# Reading a nanobody interface, substitution by substitution

The binder covers a surface of strands and loops on a CARDB domain-containing protein from Katanobacteria, including the start of the target's chain. It is a 125-residue nanobody that makes contact mostly through its CDR3 loop.

Target sequence: MGQVLPTQFQGENASIPWVLSFTWATTVSSPTSVTAYKNGSDVSSTVLSGSNSVSGTNLTLKNLGSTTGGELYIIDIVVAVDGVTDEWWLPVQVLKETTGKTT

Starting nanobody: QVQLVESGGGSVQAGGSLRLSCAASGRSLSDFVNAWFRQAPGKERENVAVIRRRSGRTYYAESVKGRFTISRDNAKNTVYLQMNSLKPEDTAVYYCAAHGPTIKSPYGVYPDDYWGQGTQVTVSS

Backbone model:
């Protein structure tokens, strides 16, 4: 079971490339997998776009977007850091964006 | 959200031993990569020992292999550094650390990395 990271927030109309930065590490490999879940269901093909990338010890994830406001998404990240594969869960609470829609 | 408190530092003659403790409050240390660092006057901080969060696998700097042992007691939420056969070159402030990834986005930077205040170790000839 992966370590649950602090919950992050984004607007429903945003497309965000969340970054995990392992400032204390020497190496970060390309992730084994990055999967998005909503209510336990794999919704990766709907909400993840682009590609994962590694620069130094920064892992930039596929953009999280095309989400529904009010929903909680769990990004499950499996990646080797300093040669050891670990799993992290990044919860992202998506907020309803009302700007320009309140009237 | 995590506080780390080191103890067990002090003065000892070359060849002696010390055991450092790093007690954590808040979250379990087994959820982090735990490490000991040291910094001598005029030198950069260096990693001396690491214990991995899930496997418990350990790693040591070459200068301390065979003399230092890192361990973790999950019931006491404490990481230890047993230092044997101490040399004057081991004189430094020793810091414990608990490492998680920093989360970055256009909204900001959210560190998940914690350090103690350090404990002085002095080894005399």
């Amino acid at each position: 079971m992966g370590q649950v990271l602090p919950t992050q927030f984004q607007g429903e109309n945003a497309s965000i490339p969340w970054v995990l930065s392992f400032t204390w590490a020497t190496t970060v490999s390309s992730p084994t997998s990055v999967t998005a879940y909503k209510n336990g269901s794999d919704v990766s093909s709907t909400v993840l776009s682009g590609s994962n990338s590694v620069s130094g010890t920064n892992l930039t994830l596929k953009n999280l977007g095309s989400t529904t406001g009010g929903e909680l998404y769990i990004i499950d990240i499996v990646v080797a850091v300093d040669g050891v594969t670990d799993e992290w869960w990044l919860p992202v609470q998506v907020l309803k964006e009302t700007t320009g829609k309140t009237t | 959200q995590v506080q780390l408190v080191e103890s067990g530092g002090g003065s000892v003659q070359a060849g002696g031993s010390l055991r450092l403790s790093c007690a954590a409050s808040g979250r379990s240390l087994s959820d982090f990569v735990n490490a000991w660092f040291r910094q001598a006057p005029g030198k950069e901080r260096e990693n001396v020992a690491v214990i991995r969060r899930r496997s418990g696998r350990t790693y040591y700097a070459e200068s301390v292999k065979g003399r230092f042992t890192i361990s973790r007691d999950n019931a006491k939420n404490t990481v230890y550094l047993q230092m044997n056969s101490l040399k004057p070159e081991d004189t430094a402030v020793y810091y414990c650390a608990a490492h998680g990834p920093t989360i970055k986005s256009p909204y900001g930077v959210y560190p998940d990395d914690y350090w103690g205040q350090g404990t002085q170790v002095t080894v005399s000839s």

All structures and outcomes here are computed, so every statement about binding is a prediction and not a measurement. Each variant is built on and compared with the baseline, the best design so far. Residues belong to the binder unless marked as the target's, and numbering is sequential along each chain, without an antibody scheme.

## 1. Positions 102, 103 and 107

Is predicted binding better or worse after changing threonine 102 to arginine, isoleucine 103 to lysine and tyrosine 107 to phenylalanine? Far worse, with no reliable pose, so the starting design stays. Ile103 normally rests against target Leu5, Gln8, Trp18 and Leu90. That largely hydrophobic site may reject a charge, though any of the substitutions could be responsible.

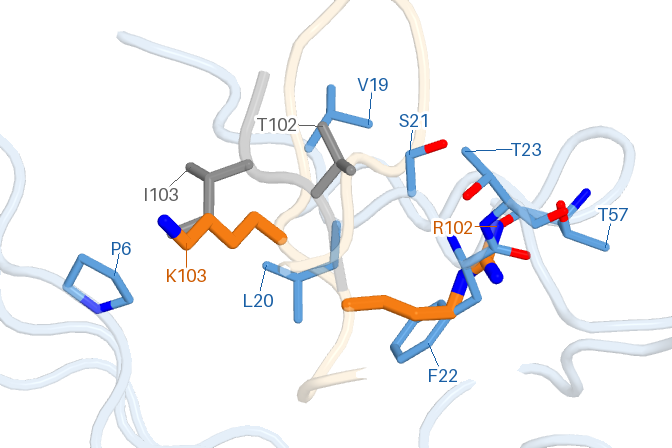
Isoleucine 103 to lysine and threonine 102 to arginine, overlaid on the earlier pose near target Val19, Leu20 and Ser21, with old side chains gray, new ones orange and target residues blue. These views use one predicted model apiece and draw its polar contacts as dashes; the text counts only contacts that most of the models share.

## 2. Position 52

How would modelled binding shift with arginine 52 to tyrosine? It strengthens, and this becomes the baseline. In CDR2, arginine hydrogen-bonds to the backbone of target Val81 and lies against target Val84. Tyrosine keeps the Val84 contact and bonds to target Asp82 instead, while Arg54 and Arg57 gain packing nearby. A rigid ring with a hydroxyl may suit this partly greasy, partly polar patch.

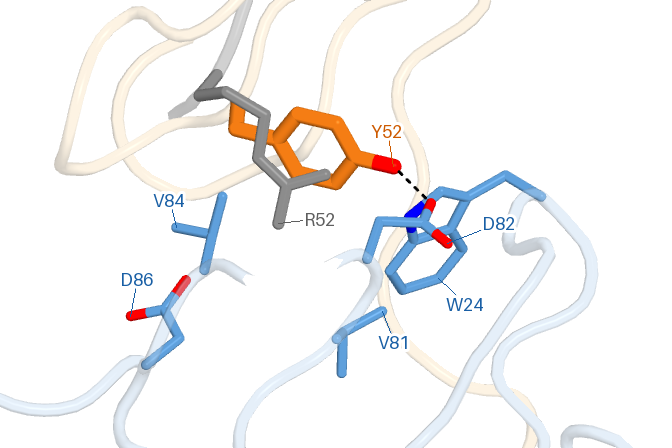
Arginine 52 to tyrosine, with target Val81, Asp82 and Val84.

## 3. Position 99

Would I regret ordering histidine 99 to glycine? Probably, since predicted binding gets worse. Histidine packs against target Trp24, whereas glycine only grazes it. Losing that ring contact plausibly costs more than the loop recovers in this setting, so histidine stays.

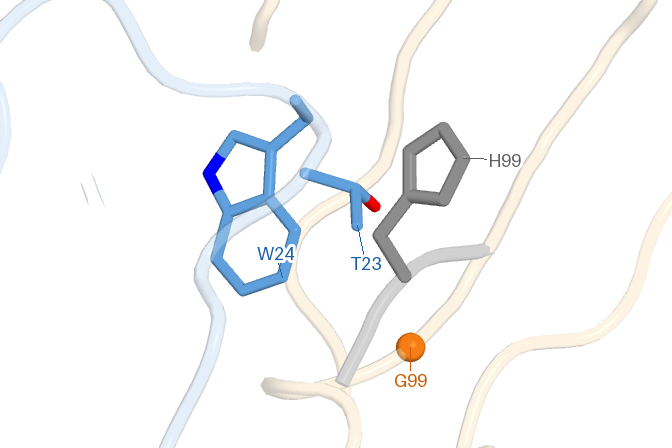
Histidine 99 to glycine, with target Thr23 and Trp24.

## 4. Position 103

Is isoleucine 103 to valine deleterious to predicted binding? No, it is neutral. Both side chains meet target Gln8, Trp18 and Leu90, so a slightly smaller branched hydrophobe seems sufficient. The baseline keeps isoleucine.

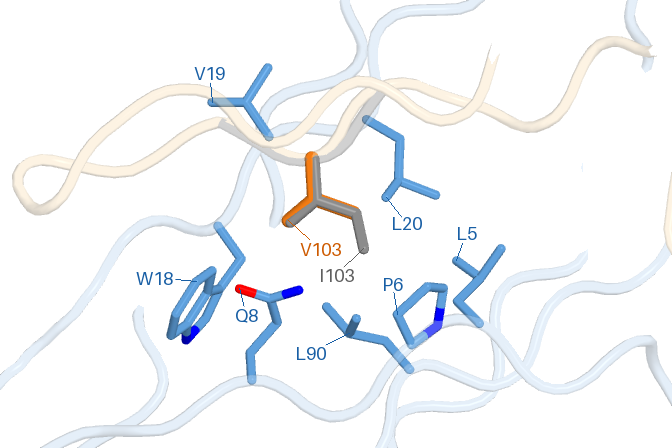
Isoleucine 103 to valine, with target Gln8, Trp18 and Leu90.

## 5. Position 110

Is tyrosine 110 to phenylalanine a predicted help, a hindrance or neither? Neither, really. Each ring only brushes target Gln8, suggesting that the hydroxyl contributes little. Tyrosine remains.

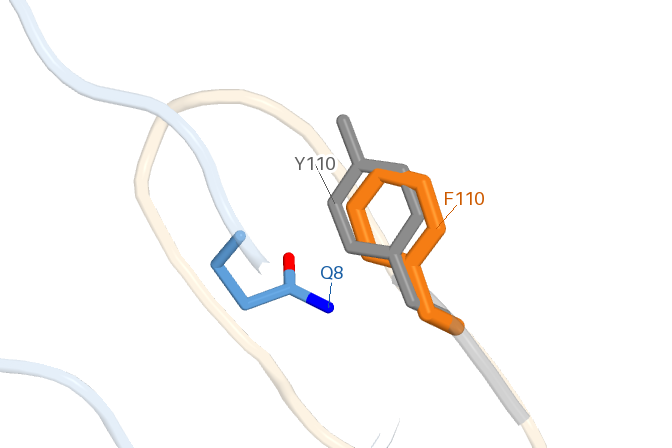
Tyrosine 110 to phenylalanine, with target Gln8.

## 6. Positions 27, 55 and 103

Does the modelled binder stick better with arginine 27 to histidine, serine 55 to arginine and isoleucine 103 to alanine? No, it does far worse and is dropped. Positions 27 and 55 lose only faint contacts. Alanine still reaches target Gln8 but not Trp18 or Leu90, and Tyr107 also leaves target Trp18. An underfilled hydrophobic site is a likely cause, although alanine is not tested alone.

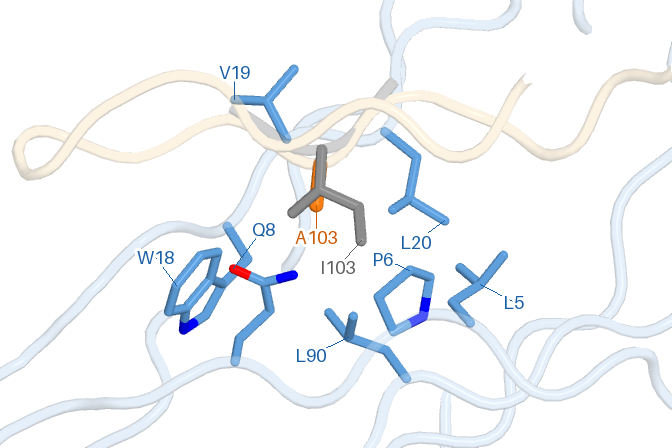
Isoleucine 103 to alanine, with target Gln8, Trp18 and Leu90.

## 7. Positions 27, 110 and 113

Is binding expected to be better or worse after arginine 27 to serine, tyrosine 110 to glutamate and aspartate 113 to tyrosine? Much worse, so the baseline stands. Glu110 picks up target Pro6, but positions 27 and 113 lose their light hold on the target. Arg53 and Arg54 also stop packing against target Asp86. The damage cannot be assigned to one substitution.

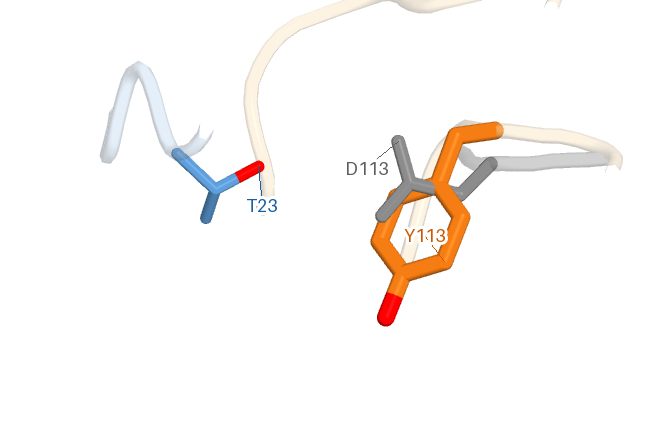
Aspartate 113 to tyrosine, with target Thr23.

## 8. Position 102

How would predicted binding shift with threonine 102 to isoleucine? It weakens, and threonine stays. The backbone hydrogen bond to target Ser21 survives, and isoleucine adds packing on target Thr23, while Asp31 loses target Gln3. These contacts do not clearly explain the decline.

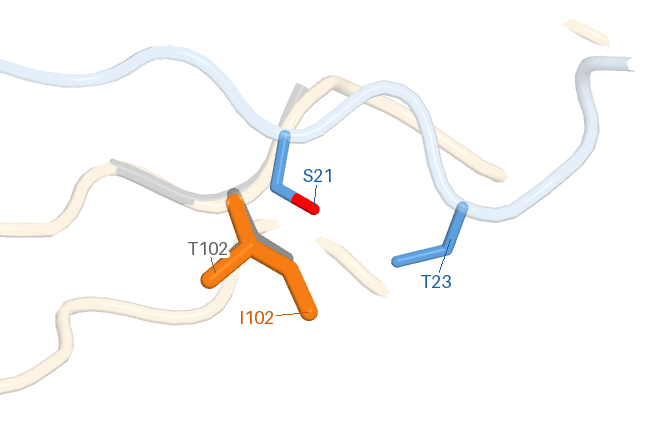
Threonine 102 to isoleucine, with target Ser21 and Thr23.

## 9. Positions 53, 100 and 112

Would I regret ordering arginine 53 to lysine, glycine 100 to aspartate and aspartate 112 to lysine? Probably, as computed binding falls, and none is kept. Lys53 retains target Gln3 but loses arginine's salt bridge to target Asp86 and its bond to the target Met1 backbone. Asp100 puts a charge against hydrophobic target Leu5, and position 112 leaves target Pro6. Each could contribute.

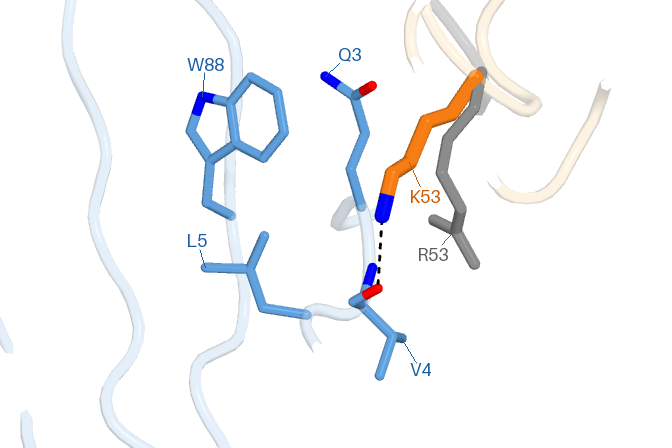
Arginine 53 to lysine, with the old binder overlaid on the new pose near target Gln3, Val4 and Leu5.

## 10. Position 101

Is proline 101 to threonine deleterious in the model? No, predicted binding is about the same, and proline stays. Threonine keeps target Leu5, Phe22 and Trp88, trades Trp24 for Leu20, and hydrogen-bonds to Trp88. Packing lost between CDR2 and target Val84 and Asp86 may offset the gains.

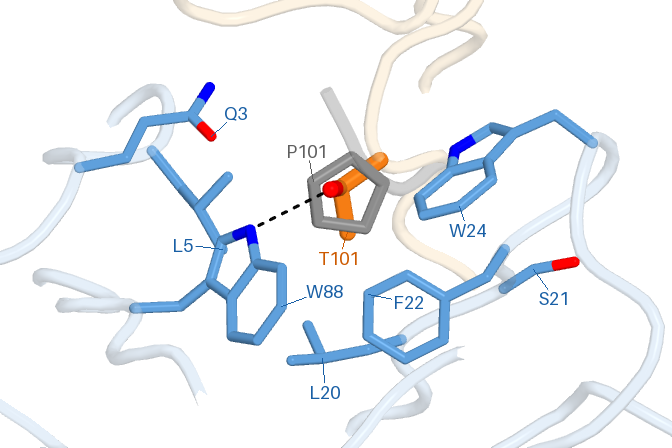
Proline 101 to threonine, with target Leu5, Leu20, Phe22 and Trp88.

## 11. Positions 99, 101 and 110

What is the predicted verdict on histidine 99 to glycine, proline 101 to valine and tyrosine 110 to glutamate? A help, and all three enter the baseline. Val101 packs among target Leu5, Leu20, Phe22 and Trp88. Glu110 lies against target Pro6 and hydrogen-bonds to target Gln8, which tyrosine only brushed.

Gly99 gives up target Trp24 and bonds through its backbone to target Gln3. Ala35 now meets that tryptophan and CDR1 gains new contacts with the glutamine, although Arg53 loses its salt bridge. Since glycine 99 alone is unfavorable, the substitutions probably work together to reseat the loop.

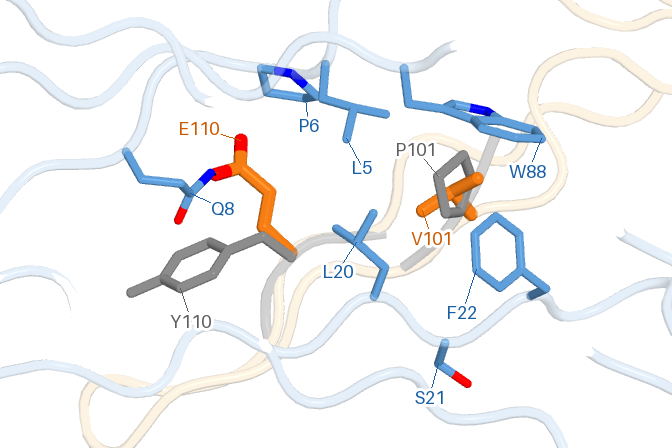
Proline 101 to valine and tyrosine 110 to glutamate, with target Leu5, Pro6, Gln8, Phe22 and Trp88.

## 12. Positions 27, 107 and 110

Do arginine 27 to leucine, tyrosine 107 to arginine and glutamate 110 to leucine make the modelled binder stick better? No, it is far worse, with no dependable pose, and the baseline holds. The leucines cannot make the side-chain hydrogen bonds to target Gln8 and the target Val4 backbone. Arg107 also replaces a ring resting on target Gln10, Ile16 and Trp18. Their separate costs are unknown.

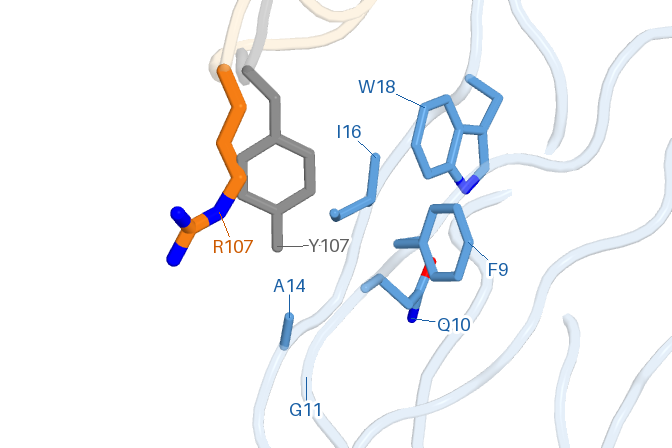
Tyrosine 107 to arginine, with target Gln10, Ile16 and Trp18.

## 13. Position 101

Is predicted binding better or worse after valine 101 to proline? Far worse, and the model finds no convincing pose, so valine stays. Proline sits comfortably here in earlier designs. With Gly99 and Glu110 present, the loop may need a backbone shape that proline forbids, or valine's fit against target Leu20 and its neighbors.

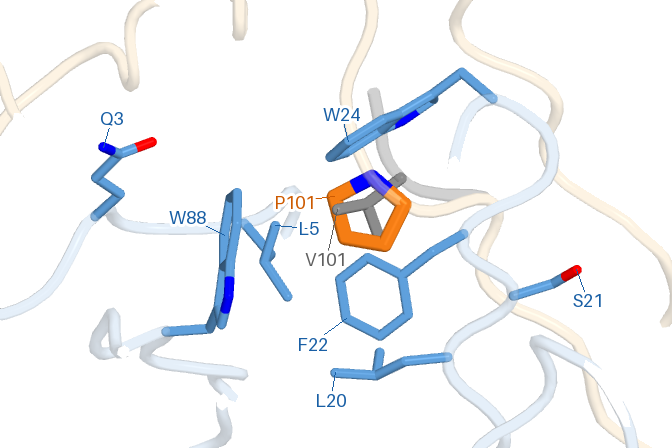
Valine 101 to proline, with target Leu5, Leu20, Phe22 and Trp88.

## 14. Position 110

How would computed binding shift with glutamate 110 to valine? It weakens, so glutamate is retained. Valine loses the packing on target Pro6 and the hydrogen bond to target Gln8, while Phe32 and Val33 lose their contacts with target Gln3. Glutamate's reach and polar tip apparently help hold this arrangement.

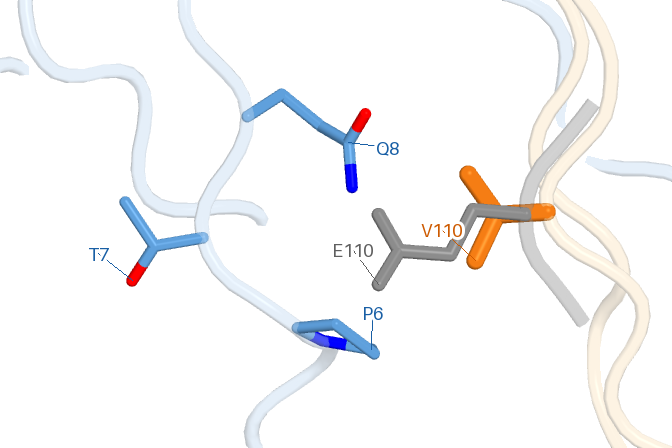
Glutamate 110 to valine, with target Pro6, Thr7 and Gln8.

## 15. Positions 27, 105 and 113

Would I regret ordering arginine 27 to asparagine, serine 105 to tyrosine and aspartate 113 to isoleucine? Very likely, as predicted binding is far worse and no trustworthy pose emerges. Tyrosine may crowd target Trp18, where serine sits, and isoleucine cannot reproduce aspartate's hydrogen bonds to target Thr23 and Trp24. Asparagine may fall short of the target Val4 backbone. None is isolated, and none is kept.

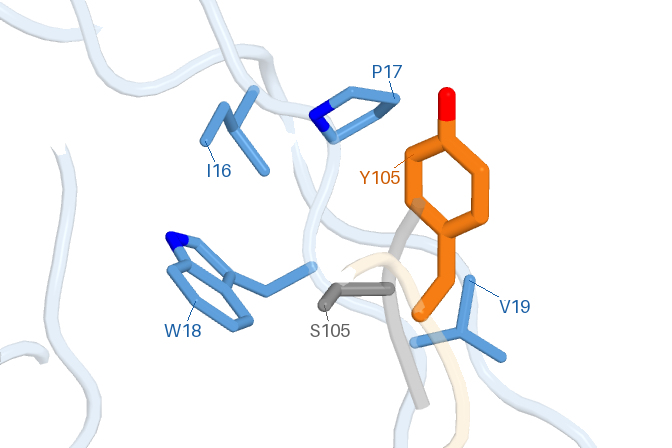
Serine 105 to tyrosine, with target Ile16, Pro17 and Trp18.

## 16. Position 100

Is glycine 100 to tryptophan deleterious to predicted binding? Yes, severely, and the pose becomes uncertain. Glycine's backbone hydrogen-bonds to target Thr23, a close approach that probably leaves no room for a large ring. Glycine stays.

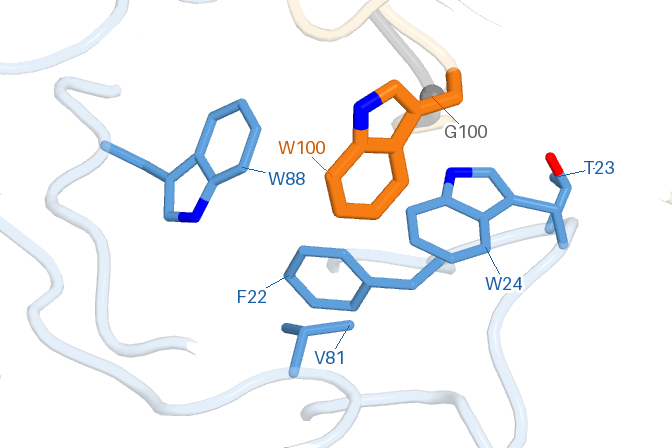
Glycine 100 to tryptophan, with target Phe22, Thr23 and Trp24.

## 17. Position 107

Is tyrosine 107 to phenylalanine a predicted help, a hindrance or neither? A large hindrance, and tyrosine remains. Phenylalanine keeps target Ile16 but loses Gln10 and Trp18, and CDR1's contacts rearrange. The hydroxyl may help position the ring, though no specific hydrogen bond accounts for the loss.

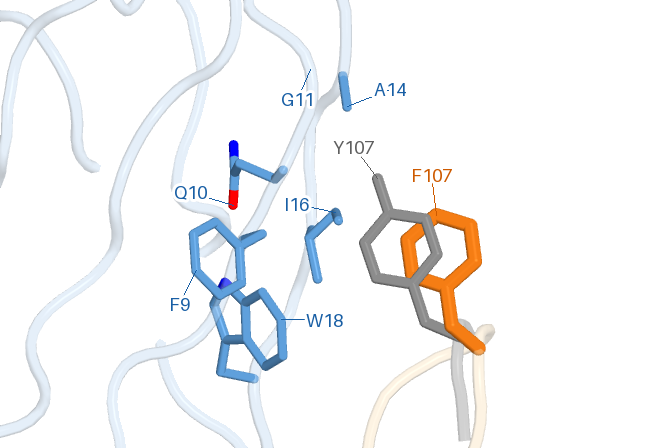
Tyrosine 107 to phenylalanine, with target Gln10, Ile16 and Trp18.

## What this target wants

The best design is variant 11, predicted to bind far better than the start through a confidently modelled interface. It carries arginine 52 to tyrosine, histidine 99 to glycine, proline 101 to valine and tyrosine 110 to glutamate.

Final nanobody: QVQLVESGGGSVQAGGSLRLSCAASGRSLSDFVNAWFRQAPGKERENVAVIYRRSGRTYYAESVKGRFTISRDNAKNTVYLQMNSLKPEDTAVYYCAAGGVTIKSPYGVEPDDYWGQGTQVTVSS

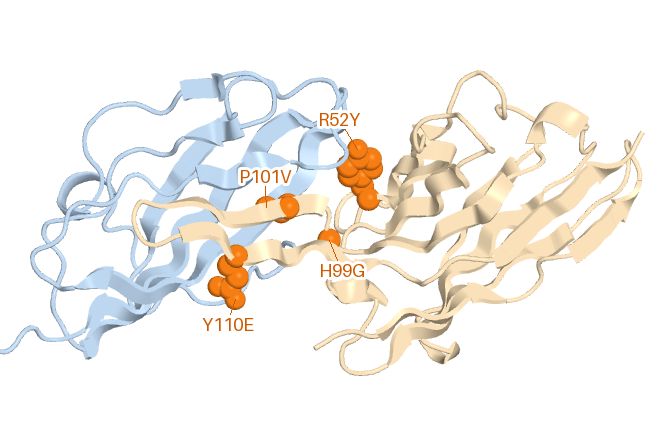
The final complex, with the target pale blue, the binder pale orange and side chains that differ from the start as orange spheres.

The predictions favor a CDR3 that runs along target residues 19 to 23, held by backbone hydrogen bonds from Gly100, Thr102 and Lys104. Branched hydrophobes suit the positions in between: valine at 101 against target Leu5, Leu20, Phe22 and Trp88, and isoleucine at 103 against target Trp18 and Leu90. Valine also serves at 103 in an earlier baseline.

Around this core, they favor tyrosine at 107 over target Gln10, Ile16 and Trp18, tyrosine at 52 beside target Val84, and glutamate at 110 reaching target Gln8. Glycine at 99 is favored only in combination with Val101 and Glu110.

They argue against bulk at 100, isoleucine at 102, phenylalanine at 107, valine at 110, and proline at 101 once the loop carries Gly99 and Glu110. Charged or very small residues at 103, and replacements for Arg27 or Asp113, also look risky, though that evidence comes only from combined substitutions.